The target is a head completion nuclease, or possibly a single domain of it. Its site combines helix and strand surfaces with nearby loops and the end of the chain, and the binder facing it is a helical minibinder of 67 residues.

The target sequence is: MQKFNPAKITNTKQAQGVYAITNIKKYNSSNPPIYRSSWEKDVMIALDLNPAVLEWAVEPFSIPYTCPVDGKVKNYWPDFLVKYIDISTGKEKIQLLEIKPEKQCHLQLAKTKKAKIIVLVNQAKWAAAYAFCQKNGIEFKVINETTLFRKK

The binder starts as: QTAAEIIYSKFFSRKRLRRFFEIYKKMGEKRLRFILQVQAMMFGSEDDARKFKRRFRRAIKKLKKAQ

Computed backbone of the complex, before any changes:
């Protein structure tokens, strides 16, 4: 697989950028590690500095899903793929990660028709991602602010 | 000593804690909590993940107080 070359960084204009990887040997992707939110950057920091992480990549592949708005098949690119040692068991595992604010995860939190549509599209994407991951021995996870504050 | 125990101890080595503390100094408590949650996802047990987060936060705060 062709490795990302840090010298070929394309600058994005919003509160976004290219993550300056500390441990380049673990980064296994031809895609530049572009973050489009502070949460994506924070995940990159965590993966880069985590001694249990063996390899990580951004937007590793697309997963087809049926869009509930128009019934058409579209492509979804999850945020991260991570190969790591499960500290509790000592075994290698692979996770596919999606970063999404809780408001965009649950219909009961969506106040407008537009917000409800966003949630429905996300749920369709994640149902397809879950099915894909089950077939391939990958654990699919959605990360949001609730996992930081609600443990019950 | 298992490989998992060796890896766990690396989270708390002085070298790694100091490197993480340098990054933590530039962010707030909310971002630290999020990053720790991502780190803790490498634990297959919720109880182990919770214990790790508490211990790591305590270690970082101790380094902050030292300087």
């Amino acid at each position: 697989m062709q490795k990302f070359n840090p010298a070929k960084i394309t600058n994005t204009k919003q509160a976004q950028g290219v993550y300056a990887i500390t441990n380049i040997k673990k980064y296994n992707s031809s895609n530049p590690p572009i973050y489009r939110s502070s949460w994506e950057k924070d995940v990159m920091i965590a993966l880069d500095l985590n001694p249990a992480v063996l390899e990580w990549a951004v937007e590793p592949f697309s997963i087809p899903y049926t869009c509930p708005v128009d019934g058409k098949v579209k492509n979804y690119w999850p945020d991260f793929l991570v190969k790591y040692i499960d500290i509790s068991t000592g075994k290698e595992k692979i996770q596919l990660l999606e970063i999404k604010p809780e408001k965009q995860c649950h219909l009961q939190l969506a106040k407008t028709k537009k917000a409800k549509i966003i949630v429905l599209v996300n749920q369709a994407k994640w149902a397809a991602a879950y099915a894909f991951c089950q077939k391939n021995g990958i654990e699919f996870k959605v990360i949001n602010e609730t996992t930081l504050f609600r443990k019950k | 000593q298992t490989a998992a125990e060796i890896i766990y101890s690396k989270f708390f080595s002085r070298k790694r804690l100091r490197r993480f503390f340098e990054i933590y100094k530039k962010m707030g408590e909310k971002r630290l909590r999020f990053i720790l949650q991502v780190q803790a996802m490498m634990f297959g047990s919720e109880d182990d993940a919770r214990k790790f987060k508490r211990r790591f936060r305590r270690a970082i705060k101790k380094l902050k107080k030292a300087q």

All structures and outcomes here come from computation, so each change in binding is a prediction and none is a measurement.

In the starting model, the binder's first helix lies against the target's Pro51, Ala52 and Ile87. Its third helix runs across the target's Asp42, Ala46 and Leu148, and the loop that follows meets the target's Asp86 and Ser88. Each trial alters the binder, starting from the best design so far, and is judged against that design.

What happens when Q37N shortens an amide side chain in the third helix? The design is more likely to bind, by the model. The binder's Gln37 simply rests against the target's Leu148, whereas Asn37 keeps that contact and adds a hydrogen bond to the same residue's backbone. The shorter side chain probably holds its amide at a better distance from the main chain. Q37N is carried forward.

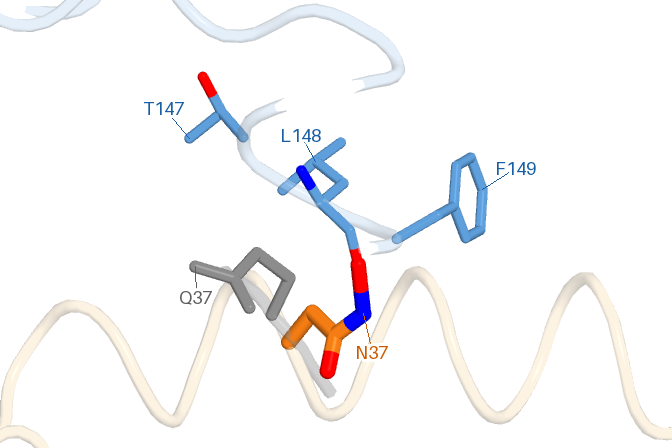
Q37N is shown beside the target's Thr147, Leu148 and Phe149, with the old side chain gray, the new one orange and the target's residues blue. Throughout, dashed lines are the polar contacts of just the one model drawn; some don't hold up in repeat predictions, and the text doesn't count them.

How does the binder respond to R31H+D48M, in its third and fourth helices? This is a predicted gain, and both substitutions are kept. The binder's Arg31 forms a salt bridge with the target's Asp42, while His31 lies against that residue and hydrogen-bonds to it. The binder's Asp48 gives up a hydrogen bond to the target's Ser88, and Met48 instead lays a flexible, nonpolar chain along Ile87 and Ser88. Closer packing may outweigh the polar interactions given up, but neither substitution can be credited alone.

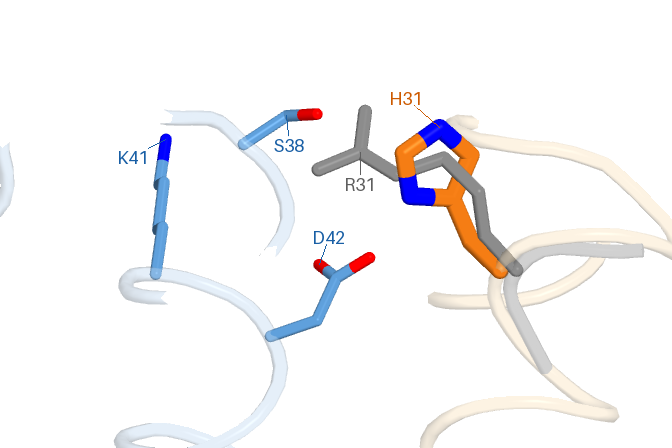
R31H is shown with the target's Ser38, Lys41 and Asp42.

What does I35V do in the middle of the third helix? It brings a large predicted loss and is dropped. The binder's Ile35 touches the target's Asp42, Ile45 and Ala46, but valine, one carbon smaller, no longer reaches Ile45. The likely cost is a gap in the hydrophobic packing against this target helix.

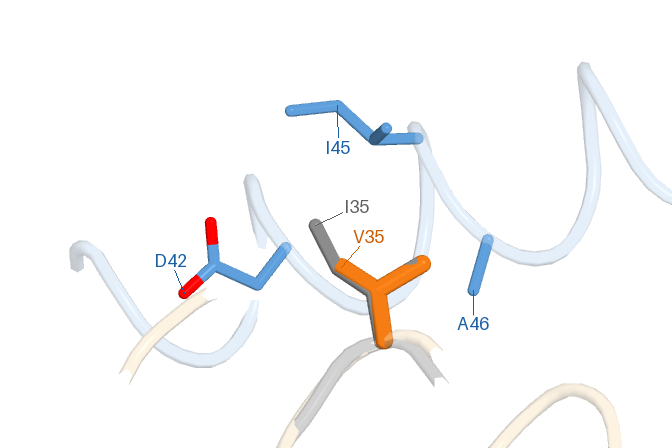
I35V is shown with the target's Asp42, Ile45 and Ala46.

Does it matter which positive residue the fourth helix carries, as K53R asks? The arginine version is a poorer predicted binder and is not kept. The binder's Lys53 hydrogen-bonds to the backbone of the target's Lys152, while Arg53 finds no lasting partner in this model. The binder's Arg33 and Asn37 also lose contacts near the target's tail, suggesting that equal charge does not ensure an equal fit there.

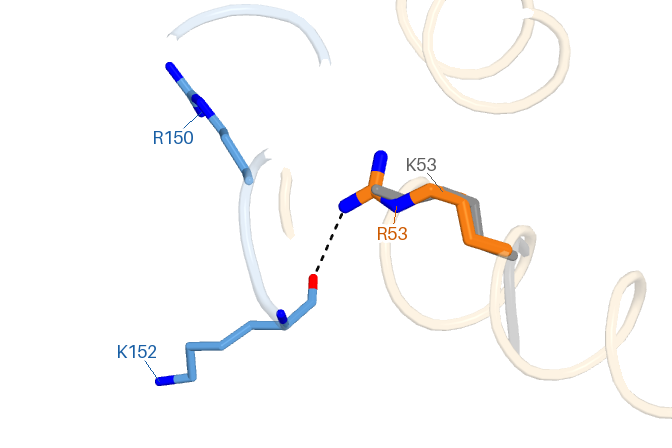
K53R is shown with the target's Arg150 and Lys152.

What comes of A4E, near the start of the first helix? The design is less likely to bind, by the model, so alanine stays. The binder's Ala4 only grazes the target's Ile87 and Gly90, and Glu4 leans on Gly90 without forming a salt bridge. An unpaired charge may be unwelcome here, although the binder's Lys30 and Arg33 also lose contacts with the target's tail, which leaves the cause uncertain.

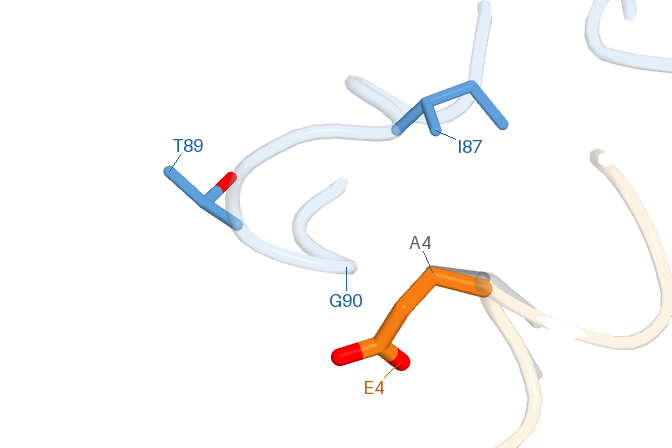
A4E is shown with the target's Ile87, Thr89 and Gly90.

How does F11E+F43M fare, changing the first helix and the loop after the third? The pair is predicted to be severely damaging, and the model can no longer place the binder reliably. Beforehand, the binder's Phe11 covers the target's Asn50, Pro51 and Ala52, while Phe43 sits against Ile87 and makes backbone hydrogen bonds with Ser88. Putting a charge on a largely nonpolar patch is a plausible cause, but losing the Phe43 ring could matter too. Both phenylalanines remain.

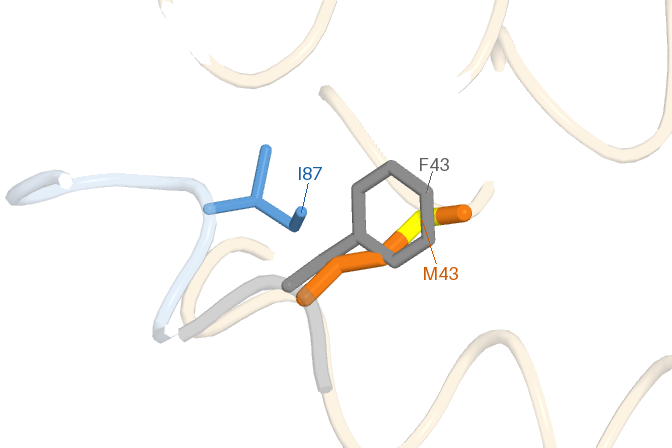
F43M is shown with the target's Ile87.

What follows when F34A removes a ring from the third helix? The change is predicted to be advantageous and joins the best design so far. The binder's Phe34 touches the target's Trp39, Asp42, Val43, Leu148 and Phe149. Ala34 lets go of Trp39 and Val43 but keeps the rest, while the binder's Val38 now reaches Val43 and its Met41 reaches Thr147. The ring may have been crowding the interface, with alanine letting the helix settle more comfortably.

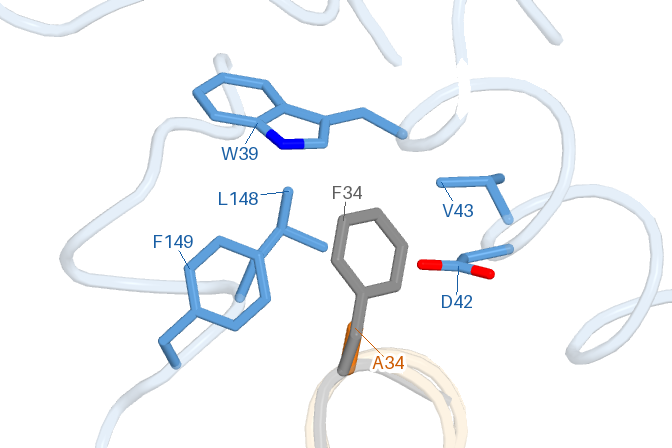
F34A is shown with the target's Trp39, Asp42, Val43, Leu148 and Phe149.

And M41L, further along the same helix? Predicted binding is essentially unchanged, so methionine stays. The binder's Met41 contacts the target's Ile143 and Thr147, whereas Leu41 keeps Ile143 and hydrogen-bonds to Gln95 through its backbone. Contacts gained and lost elsewhere seem to balance, and either nonpolar side chain appears to suit this spot.

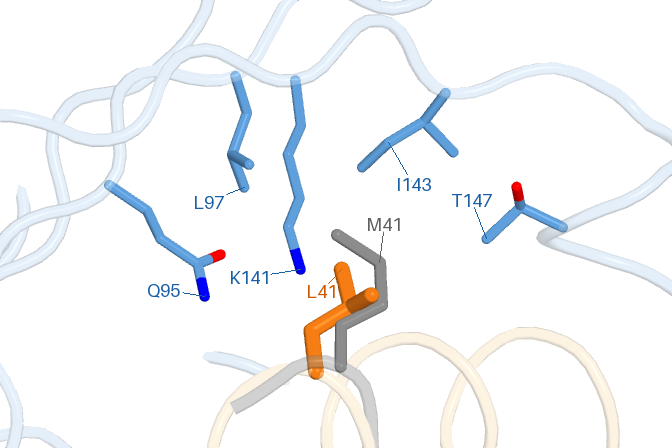
M41L is shown with the target's Gln95, Leu97, Lys141, Ile143 and Thr147.

What is the effect of F12H+G44S, in the first helix and the loop after the third? The result is expected to be a much weaker binder and is set aside. Neither phenylalanine nor histidine at binder position 12 holds a contact with the target. The binder's Ser44 preserves the backbone hydrogen bonds that Gly44 makes to the target's Asp86 and Ser88, and its hydroxyl adds one to Asp86. The binder's Met42 slips off the target's Leu47, but the contacts do little to explain so large a loss.

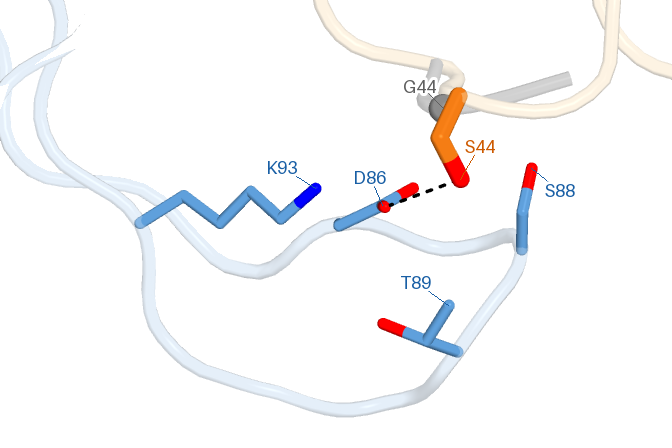
G44S is shown with the target's Asp86, Ser88, Thr89 and Lys93.

What if S45D puts a negative charge in that loop? It is predicted to be tolerated, with no real gain, and is not adopted. Serine and aspartate at binder position 45 both just brush the target's Ser88, so this side chain probably has little part in the interface.

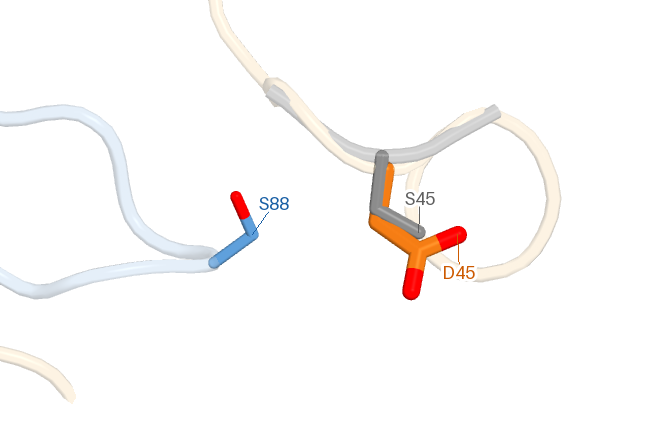
S45D is shown with the target's Ser88.

Where does F12H+K53R leave the design? It is a poorer predicted binder, and neither substitution is kept. The binder's His12 again stays clear of the target. This time the binder's Arg53 retains the hydrogen bond to the target's Lys152 backbone, but it also presses against Arg150, bringing like charges together. Repulsion there may contribute, as may the loss of the binder's Gly44 hydrogen bonds to the target's Asp86 and Ser88.

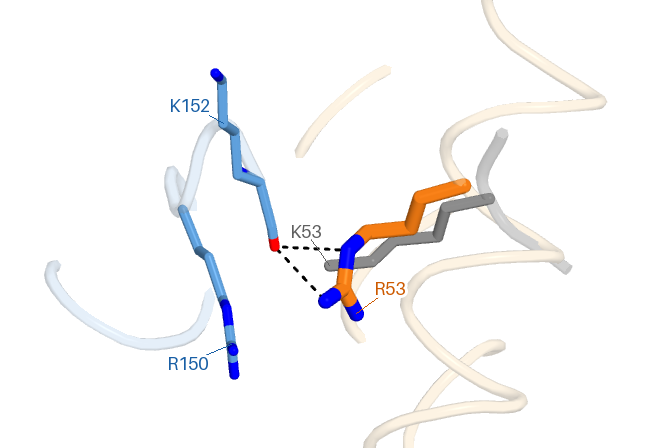
K53R is shown with the target's Arg150 and Lys152.

How about the pairing G44S+K53R? The model finds it about as likely to bind as the best design so far, which stays in place. The binder's Ser44 adds its hydrogen bond to the target's Asp86, and Arg53 bonds to the target's Lys152 backbone while again lying near Arg150. Arginine at position 53 is therefore not always costly in these predictions, and nearness to a like charge cannot alone decide the outcome.

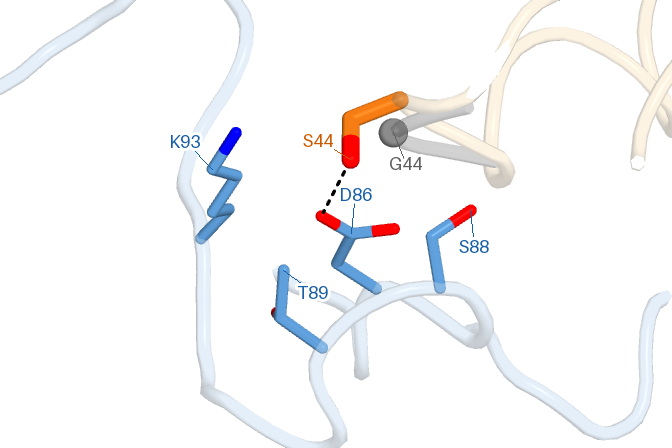
G44S is shown with the target's Asp86, Ser88, Thr89 and Lys93.

What does F12H do by itself? It causes a large predicted loss and is discarded. Neither side chain engages the target, yet the binder's Met41 loses the target's Thr147, and its Met42 loses Leu47 and Val82. One inference is that Phe12 supports the binder's own fold, positioning its neighbours in a way that the more polar histidine cannot. This substitution is enough to account for the loss with F12H+G44S, though the contacts do not explain why F12H+K53R suffers less.

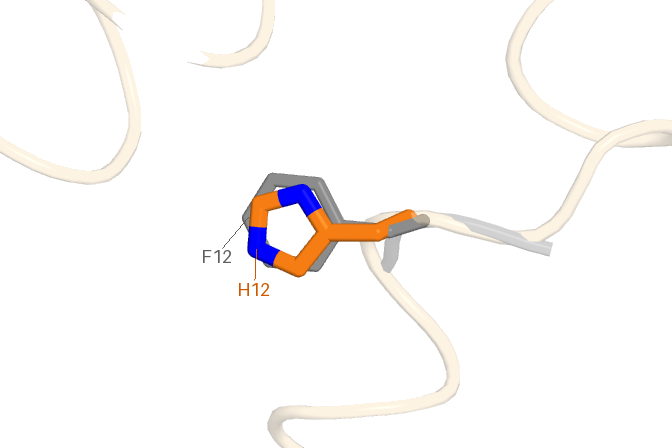
F12H is shown with no target residue close enough to be drawn.

And what does G44S do by itself? Binding is predicted to stay about level, and glycine is retained. The binder's Ser44 keeps the backbone bonds to the target's Asp86 and Ser88 and adds a side-chain bond to Asp86, while the binder's Met48 loses touch with the target's Ile87. An extra hydrogen bond need not pay, perhaps because these polar groups could equally bond to water.

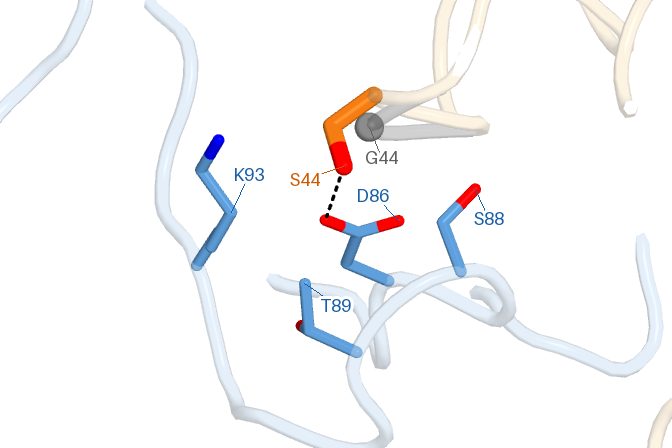
G44S is shown with the target's Asp86, Ser88, Thr89 and Lys93.

How does K53W, an aromatic ring in the fourth helix, compare? The design is expected to be a weaker binder, so lysine stays. The binder's Trp53 rests against the target's Lys152 without the hydrogen bond that Lys53 makes to its backbone, and the binder's Asn37 loses its bond to the target's Thr147 backbone. Since neither arginine nor tryptophan improves on it, the slender lysine may simply fit this tail most easily.

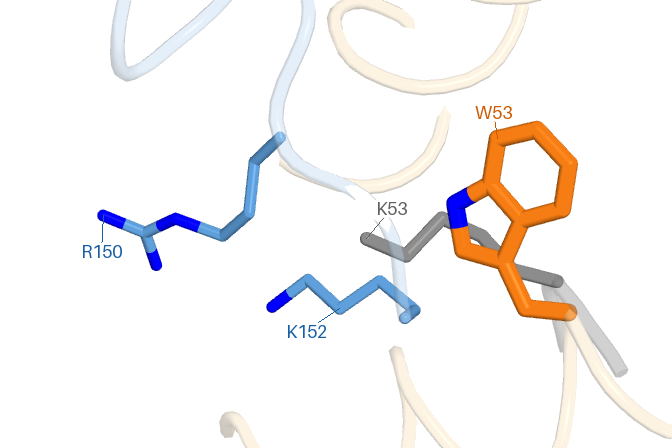
K53W is shown with the target's Arg150 and Lys152.

What results from Y8R+I23V, in the first and second helices? The design is far less likely to bind, by the model, and the pair is dropped. The binder's Arg8 touches the target's Ile87 as Tyr8 does, but sets a charged side chain beside a nonpolar one. The binder's Ile23 skims the target's Ile45 and Leu49, and Val23 skims only Ile45. These modest differences do not explain the size of the loss, which could arise within the binder and cannot be assigned to either substitution.

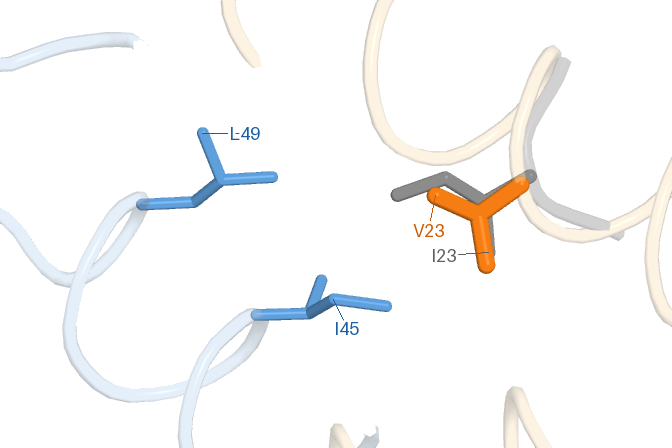
I23V is shown with the target's Ile45 and Leu49.

What does the model make of F12H+M41L? It predicts a heavy loss, and neither substitution is carried forward. The binder's His12 remains away from the target, while Leu41 makes a backbone hydrogen bond to the target's Gln95 but lacks methionine's contacts with Ile143 and Thr147. Because M41L alone is tolerated and F12H alone is very damaging in the predictions, the histidine is the likelier cause.

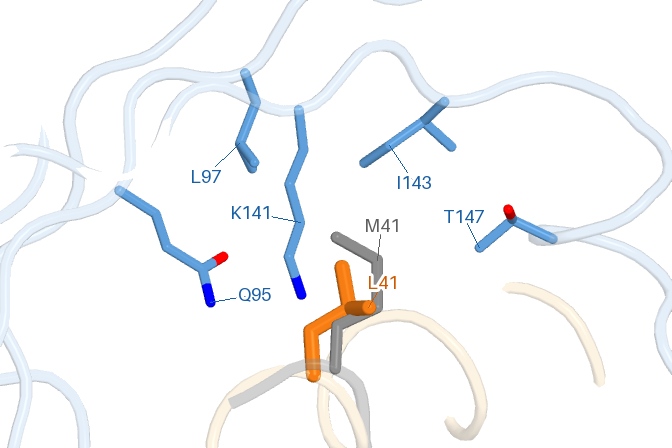
M41L is shown with the target's Gln95, Leu97, Lys141, Ile143 and Thr147.

What happens when I35L changes the branching of a side chain but not its size? The result is a predicted loss, milder than with valine, and isoleucine stays. The binder's Leu35 touches the same target residues as Ile35, namely Asp42, Ile45 and Ala46. Nearby, however, the binder's Met27 loses the target's Ile45, and its Gln39 loses a hydrogen bond to the Ala46 backbone. Together with I35V, this suggests that both reach and shape matter here.

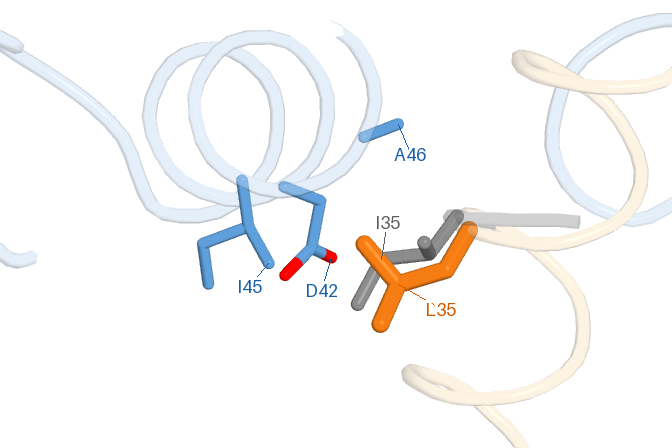
I35L is shown with the target's Asp42, Ile45 and Ala46.

The best design overall carries R31H+F34A+Q37N+D48M. It is a far better predicted binder than the starting design, and its interface is modelled with confidence.

Its sequence is: QTAAEIIYSKFFSRKRLRRFFEIYKKMGEKHLRAILNVQAMMFGSEDMARKFKRRFRRAIKKLKKAQ

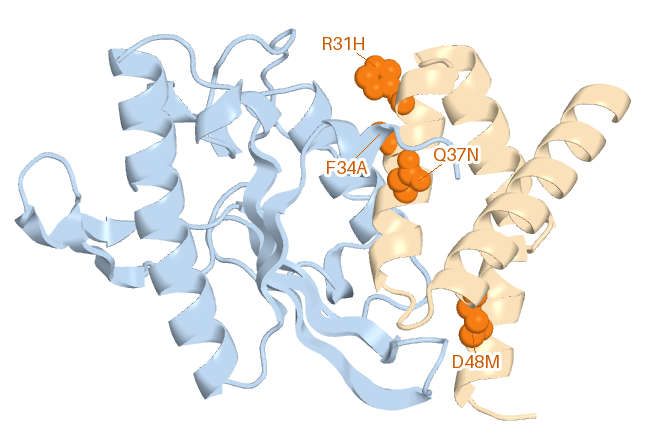
The whole final complex is shown with the target pale blue, the binder pale orange and the side chains that differ from the start as orange spheres.

What, then, does this target want from a binder? The predictions favor a closely fitted third helix, with a small residue at position 34 and isoleucine at 35, against the target helix bearing Asp42, Ile45 and Ala46. They favor asparagine at binder position 37, where it hydrogen-bonds to the backbone of the target's Thr147, Leu148 and Arg150. Methionine or leucine serves at binder position 41 beside the target's Ile143, next to the binder's Met42, which meets the target's Leu47, Val82 and Tyr84. The binder's His31 and Met48 are favored as a pair, facing the target's Asp42 and Ile87 respectively.

Around the target's Pro51 and Ile87, the best modelled interface uses nonpolar and aromatic side chains, the binder's Ile7, Tyr8, Phe11 and Phe43, although none is tested alone. The binder's loop binds the target's Asp86 and Ser88 through its backbone and accepts serine at 44 or aspartate at 45 without predicted benefit. Lysine remains the preferred choice at binder position 53, by the target's tail.

The predictions argue against a bulky ring at binder position 34, valine or leucine at 35, glutamate at 4, tryptophan at 53, and the pairs F11E+F43M and Y8R+I23V. They also favor keeping the binder's Phe12, whose replacement by histidine is costly even though it makes no lasting contact with the target.